# Nanobody recognition of a tail assembly chaperone

The target is a tail assembly chaperone.

Target sequence: MLVKINGKKLHLTTFEVETTVKNVRACLKAQKVFAKLSIAINKVKDDDDQSILDVLTAQENLLDEEEKFLKKILHLSDAQVDKIEDSAPEDVSEFVTDLIGKILQVDDSKSDND

Starting nanobody, numbered sequentially along the chain: EVQLVESGGGLVQPGGSLRLSCAASGFKFNPYASIGWVRRAPGKGEELVARIQLGFGITSYADSVKGRFTISADISKNTAYLQMNSLRVEDTAVYYCAKWHPYNVLRISGADYWGQGTLVTVSS

Predicted complex (target, then binder):
Amino acid sequence: MLVKINGKKLHLTTFEVETTVKNVRACLKAQKVFAKLSIAINKVKDDDDQSILDVLTAQENLLDEEEKFLKKILHLSDAQVDKIEDSAPEDVSEFVTDLIGKILQVDDSKSDND
Amino acid sequence: EVQLVESGGGLVQPGGSLRLSCAASGFKFNPYASIGWVRRAPGKGEELVARIQLGFGITSYADSVKGRFTISADISKNTAYLQMNSLRVEDTAVYYCAKWHPYNVLRISGADYWGQGTLVTVSS
């Protein structure tokens, strides 16, 4: 099954992505990275420099992993990756979560099973 | 356009309860986002009261409200809630709903969007 995603907000094209095991696995990996950031945020304290560093490290890792995820699953060129690098982090995250939601929340799959 | 609209404030006696709502419009709740409540009492700075991370439901609370307040979200209604029980006079403040993305969560002021605020007054 294919899902479509419009990359205009990141100055990219529209992509079609297959809901393969490989792509589902990539989605789950990205979600685990975000879960680690969420855990770090929950532990942060203003007077604990290590807890602040842990959040910063997890934020950097999330940026890296979102870029790797998009490059892998959309087969992006280096020029397209540069466009992601020039985008607002929240726009990249919104795009990633929309794509993950389409791949993992396959309404057409439910219809096909009926 | 993204909007956050608070409701549920009002006047209540000490020991009473209120439930605040924060409805999002112009966007769907994003699993990467966090929604929370910040309060500002007269003459005081901002205090992050409660925050919920939408994708995993991970919550955090200010020490001053632990055990009394509960934050939750209903994704189907695009709405977050703050149940405030055992209210005290010192809970009197304007309560603001706010949204954070994962890269701005270290600071209260990092929130992308703020509601207009709803007044909670706890007094005899």

All structures and binding effects described here are computed rather than measured.

## 1. I58Q + V105I

In the starting binder, the first incumbent, I58 of CDR2 rests against target S38 and N42, while V105 of CDR3 meets target I41. Against the target, I58Q + V105I is predicted to perform worse than the incumbent. The mutant has no reliable modelled pose, so contacts cannot show which mutation is responsible.

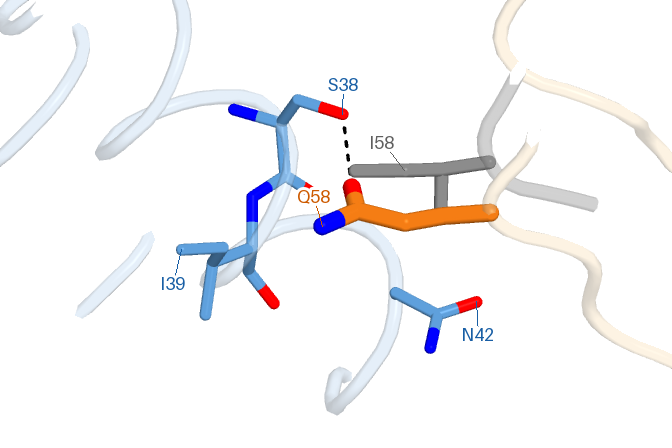
Binder mutation I58Q is shown with the old side chain in gray, the new one in orange and target S38, I39 and N42 in blue. Each close-up shows one of several predicted models, with close polar atoms joined by dashes; a bond that most other predictions lack is treated as absent in the text.

## 2. Y32N + V105Y

Binder Y32, in CDR1, lies against target F34, L62, S93 and T97, and binder V105 touches target I41. With Y32N + V105Y applied, predicted binding is reduced. No dependable pose emerges. Removing a ring at one site or crowding one into the other could account for the loss.

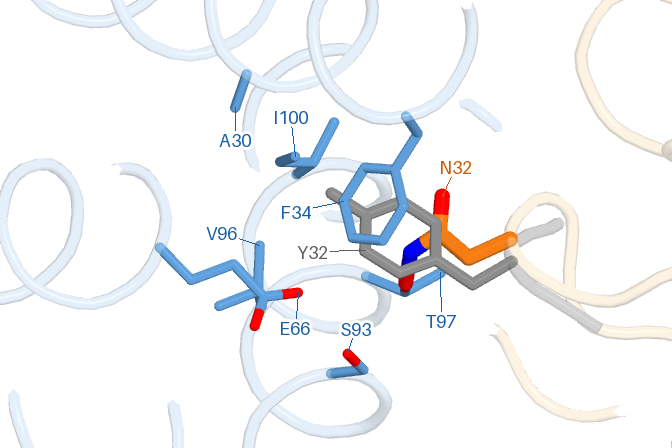
Binder mutation Y32N appears near target F34, S93 and T97.

## 3. Y32F + Q53K

Y32F removes the hydroxyl from the binder ring that meets target F34, L62, S93 and T97. Q53K replaces a CDR2 glutamine touching target F34 and S38. This mutant is expected to be a weaker binder than the incumbent. Its placement is uncertain, but the lost hydroxyl or the new charge may be at fault.

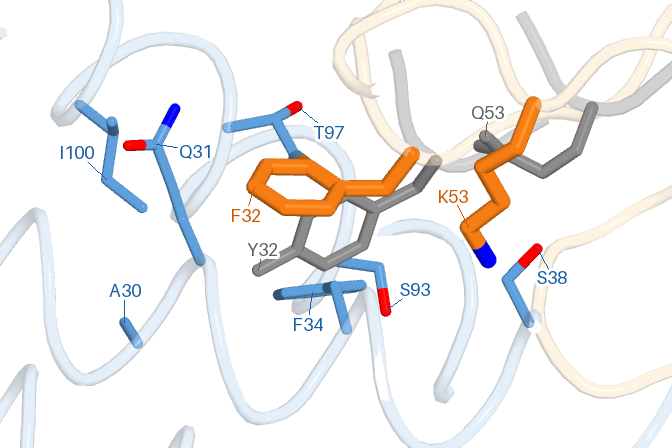
Binder mutations Y32F + Q53K are drawn with target F34, S38, S93 and T97.

## 4. Y103R + N104F

In CDR3, binder Y103 nestles among target Q59, L62, L63 and P89 and hydrogen-bonds to target E66 and S93. Its neighbor N104 makes no lasting contact. Y103R + N104F performs worse than the incumbent in the prediction, and the starting design stays. The new contacts are unresolved. Arginine could in principle pair with target E66, but it probably replaces the packing of a ring poorly.

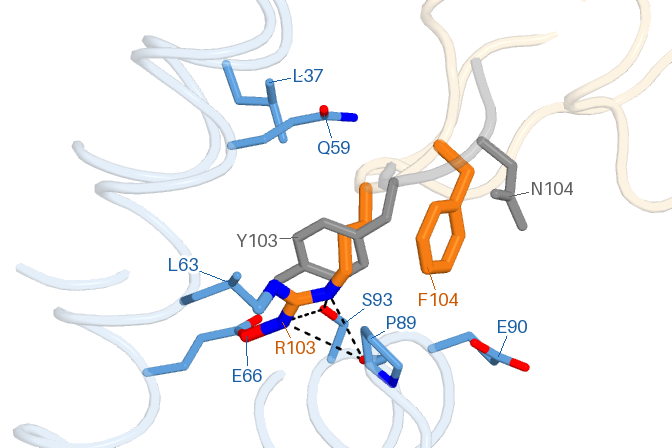
Binder mutations Y103R + N104F are shown near target Q59, L63, E66, P89 and S93.

## 5. P31F + P102L

Binder P31, in CDR1, only grazes target F34 and T97. Binder P102, in CDR3, contacts target F34 and L62 and makes a backbone hydrogen bond to target Q59. With P31F + P102L applied, computed binding is enhanced, and the mutant becomes the incumbent.

Binder F31 now sits firmly against target F34 and T97, while L102 meets target F34 and L37 and keeps the backbone bond. Larger nonpolar side chains probably cover this hydrophobic helix face more fully, although neither mutation can be credited separately.

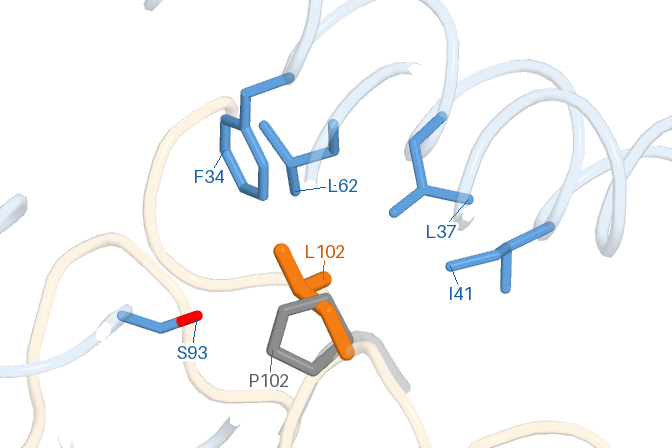
Binder mutation P102L appears among target F34, L37, I41 and L62.

## 6. Q53R

Q53R alone replaces the binder glutamine lying against target F34 and S38. The mutant is predicted to be a far weaker binder than the incumbent. No credible pose is found. A long, positive side chain seems to fit badly where a neutral amide sits, which would also agree with the earlier mutant carrying Q53K.

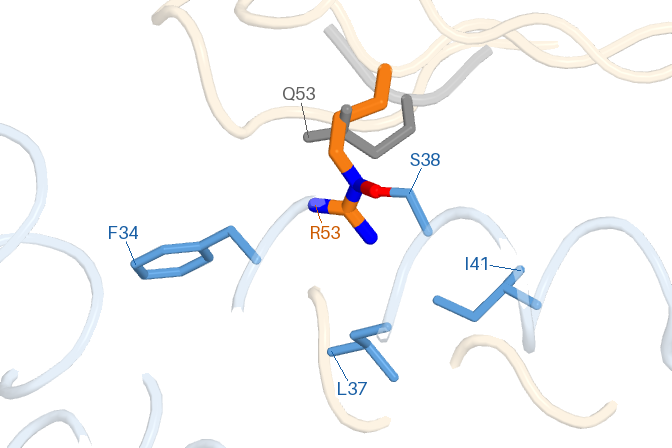
Binder mutation Q53R is drawn with target F34, L37, S38 and I41.

## 7. F31W + G55Y

Binder F31 covers target F34 and T97, and G55 of CDR2 brushes target F34. Against the target, F31W + G55Y is modelled as performing on par with the incumbent, which is retained.

Binder W31 gives up target F34 to lie along T97, I100 and D108, hydrogen-bonding to the last. Binder Y55 only skims target Q31, and binder Y103 regains a bond to target S93 that the incumbent lacks. The larger ring at position 31 appears to trade one patch for another without net benefit.

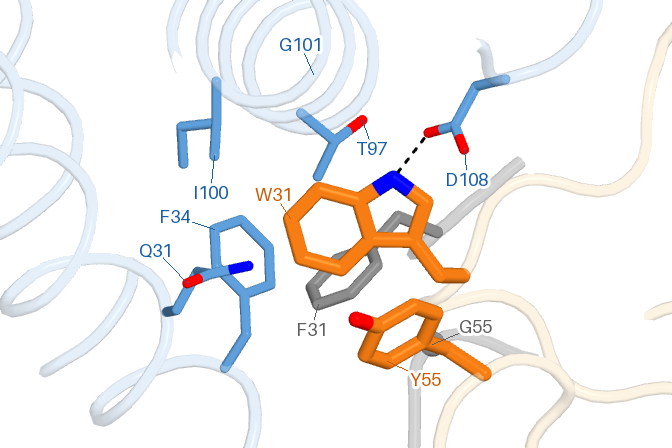
Binder mutations F31W + G55Y are shown with target Q31, F34, T97, I100 and D108.

## 8. K99R + Y103N

Binder K99, in CDR3, has no persistent target contact, whereas Y103 touches target Q59, L62, L63 and P89 and bonds to target E66. With K99R + Y103N applied, binding is expected to be greatly reduced. The complex cannot be modelled with confidence. Asparagine is probably too short to stand in for tyrosine, though K99R may contribute.

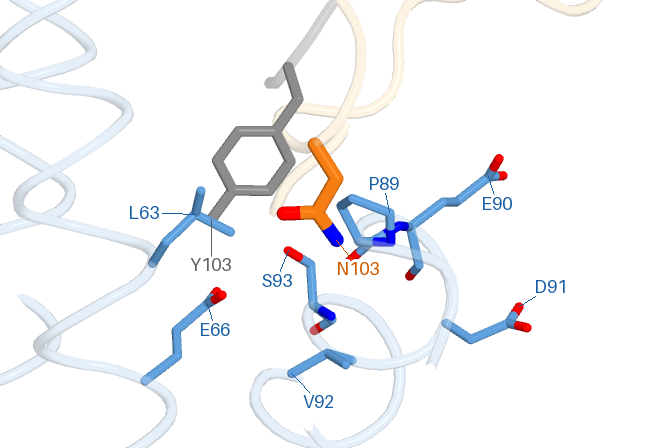
Binder mutation Y103N, laid onto the earlier design's pose, is shown with target L63, E66, P89 and S93.

## 9. R51V

R51V shortens a binder CDR2 residue that makes only glancing contact with target I41. The mutant is computed to bind far more weakly than the incumbent. It has no trustworthy pose, and the faint original contact does not explain so large a loss. The arginine may instead support the binding loops or supply a favorable charge.

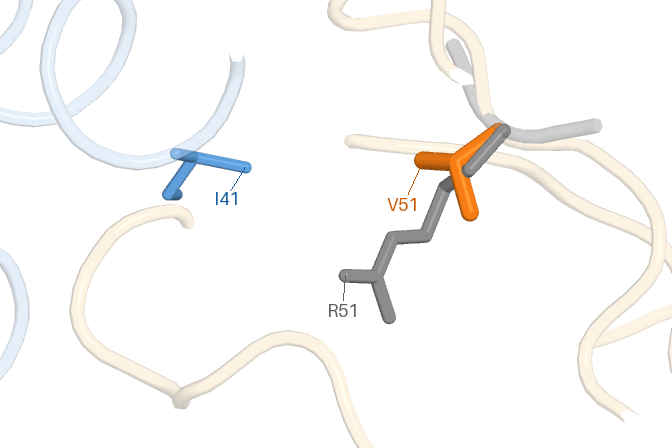
Binder mutation R51V appears beside target I41.

## 10. Y32S + Y103V

Binder Y32 rests on target F34, S93 and T97. Binder Y103 lies among target Q59, L62, L63 and P89, bonded to E66. Y32S + Y103V is predicted to perform far worse than the incumbent. No clear pose results. Valine lacks both the reach and the hydroxyl of tyrosine, and the loss resembles those of other Y103 mutants, but the pairing leaves the blame undivided.

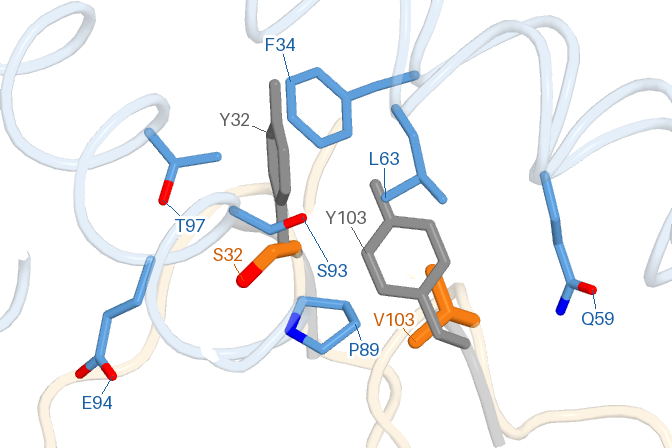
Binder mutations Y32S + Y103V are drawn with target F34, Q59, L63, P89, S93 and T97.

## 11. I58N + R107S

Binder I58 leans on target S38, I39 and N42, while R107 of CDR3 makes no sustained contact. With I58N + R107S applied, predicted binding is enhanced, and both mutations carry forward.

Binder N58 hydrogen-bonds to target S38 and still touches N42, while binder S107 stays out of steady contact. Binder Q53 gains a bond to target S38, as does Y103 to target S93. A short polar residue plausibly suits the serine and asparagine opposite it. The longer glutamine tried earlier may fit less well, but partner mutations blur both results.

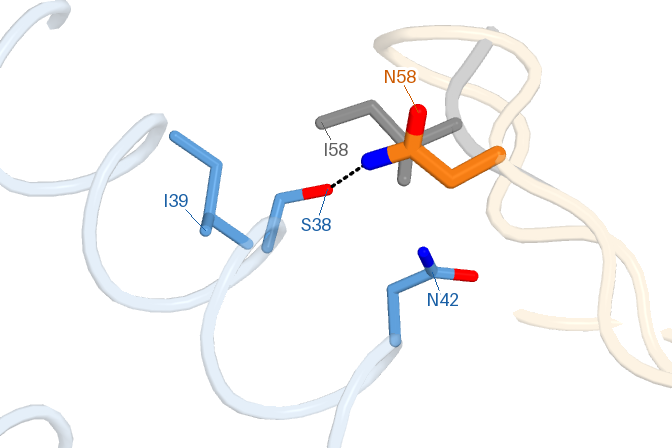
Binder mutation I58N is shown with target S38, I39 and N42.

## 12. Y103N + L106H

Binder Y103 contacts target Q59, L62, L63 and P89 and bonds to E66 and S93. Further along CDR3, binder L106 meets target V55 and L56. The Y103N + L106H mutant is expected to be a much weaker binder than the incumbent. Its contacts cannot be assigned. It probably suffers from losing the tyrosine ring, from setting a polar imidazole against aliphatic residues, or from both.

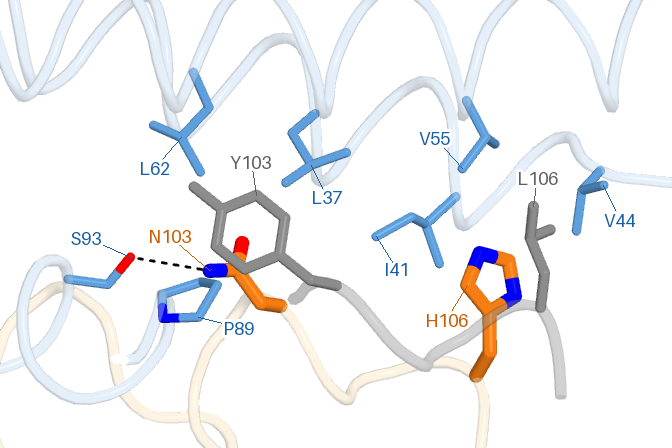
Binder mutations Y103N + L106H appear near target V44, V55, L62, P89 and S93.

## 13. S34I

S34I replaces a binder CDR1 serine with no regular target contact. Against the target, the mutant is predicted to outperform the incumbent, and it takes over.

Binder I34 reaches target I41. Binder Q53 now also touches I41 and adds a hydrogen bond to the backbone of target S38. Here the gain belongs to a single mutation, which likely extends the hydrophobic surface and may help seat Q53.

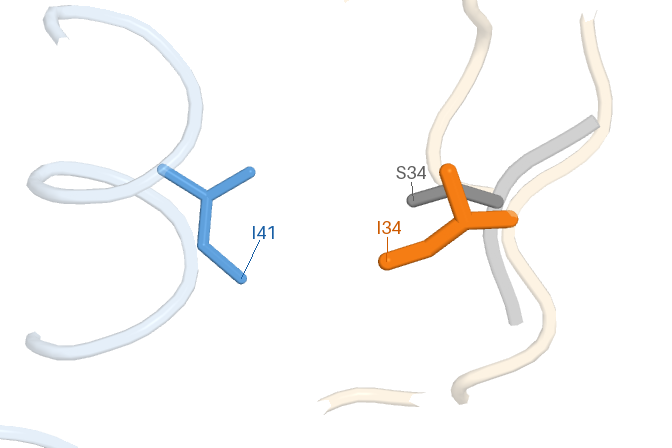
Binder mutation S34I is drawn beside target I41.

## 14. Y32S + N58S

In the incumbent, binder Y32 rests only on target T97, while N58 bonds to target S38 and touches N42. With Y32S + N58S applied, modelled binding improves, giving a new incumbent.

Binder S58 preserves the bond to target S38. Binder S32 scarcely reaches target E94, but nearby binder N30 now hydrogen-bonds to it. Removing the ring may let CDR1 settle toward that glutamate, although the two mutations are not separated. The result also suggests that Y103V was the costlier part of Y32S + Y103V, albeit in a different background.

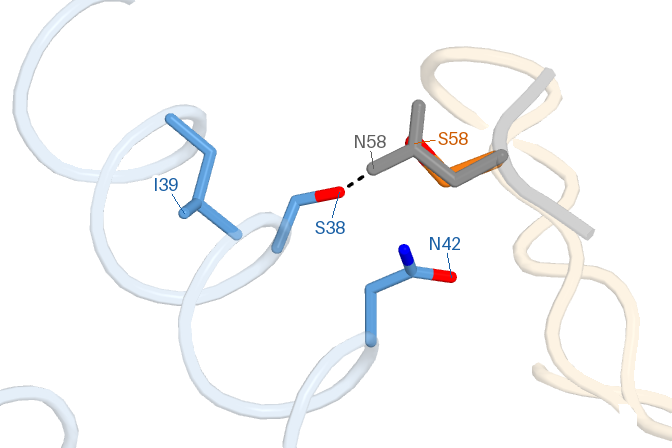
Binder mutation N58S is shown with target S38, I39 and N42.

## 15. Y103H + L106Y

Binder Y103 lies against target Q59, L63, P89 and E90, bonding to E66 and S93. Binder L106 sits among target V44, V55 and L56. Y103H + L106Y is computed to give a far weaker binder than the incumbent.

Binder H103 retains target L63, P89 and the S93 bond and makes a backbone bond to Q59, but loses E90 and the E66 bond. Binder Y106 loses target V44, while binder S58 gains a bond to target N42. Histidine is probably too short to reach target E66, and tyrosine may fit the aliphatic patch poorly.

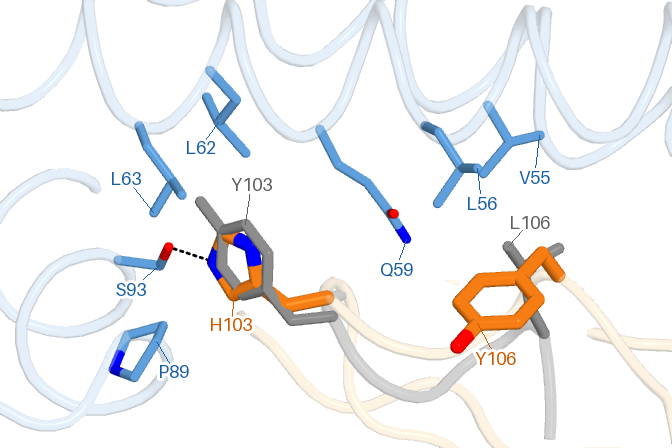
Binder mutations Y103H + L106Y appear with target V55, L56, Q59, L63, P89 and S93.

## 16. R51K

R51K keeps the charge of a binder residue that lightly touches target I41 and V44. The mutant's predicted performance is about level with that of the incumbent, which stays. Binder K51 lies against target I41 and hydrogen-bonds to its backbone. Set beside R51V, this suggests that length, positive charge or both matter more than arginine itself.

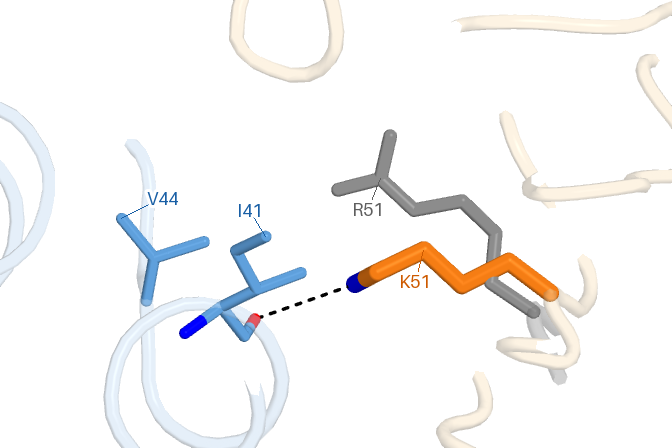
Binder mutation R51K is drawn with target I41 and V44.

## 17. N30T + R51V

Binder N30, in CDR1, hydrogen-bonds to target E94, and binder R51 grazes target I41 and V44. With N30T + R51V applied, predicted binding falls far below the incumbent's.

Binder T30 loses the bond, V51 makes no stable contact, and the nanobody shifts. Binder F31 leaves target F34 and T97, binder F56 exchanges target S38 for Q31, and binder S32 meets target S93. R51V was damaging alone and could explain much of this, so the cost of N30T remains uncertain.

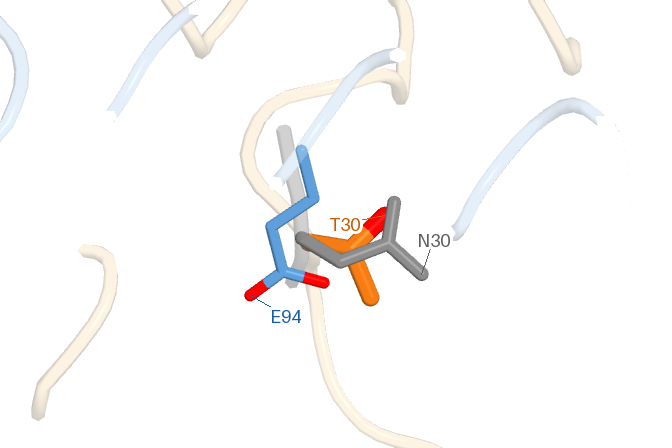
Binder mutation N30T is shown near target E94, with the old binder laid onto the new pose.

## The final design

The best design is mutant 14, which differs from the start by P31F + Y32S + S34I + I58S + P102L + R107S. It is predicted to bind far better than the start, with a confidently modelled interface.

Final sequence: EVQLVESGGGLVQPGGSLRLSCAASGFKFNFSAIIGWVRRAPGKGEELVARIQLGFGSTSYADSVKGRFTISADISKNTAYLQMNSLRVEDTAVYYCAKWHLYNVLSISGADYWGQGTLVTVSS

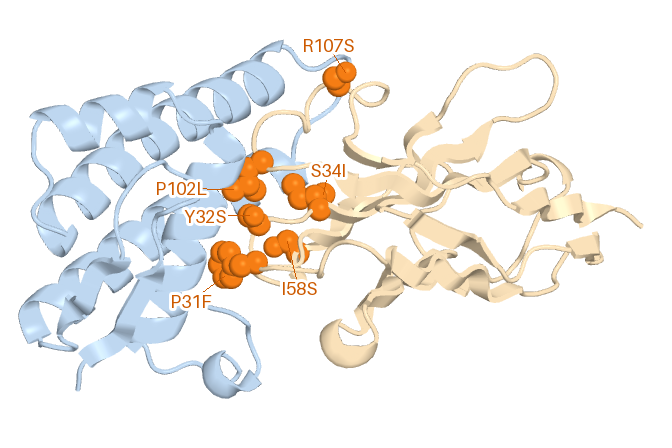
The whole final complex shows the target in pale blue, the binder in pale orange and the side chains that differ from the start as orange spheres.

## What the target wants from a binder

The predictions favor nonpolar cover for a largely helical site. Binder F31, F56 and L102 gather around target F34, binder I34 and V105 meet target I41, and binder L106 fits against target V44, V55 and L56. Binder Y103 combines ring packing with hydrogen bonds to target E66 and S93. Every mutant replacing it fares worse in prediction, although each also carries another mutation.

Polar target residues appear to prefer neutral polar partners: binder Q53 and a short serine or asparagine at position 58 for target S38, and binder N30 for target E94. Binder position 32 can be small, while position 51 favors a long, positive side chain despite arginine's slight contact.

The predictions most directly disfavor arginine at binder position 53 and valine at 51. Paired mutations also argue against giving up Y103 or replacing L106 with a polar ring, and further bulk at positions 31 and 55 together brings no expected gain.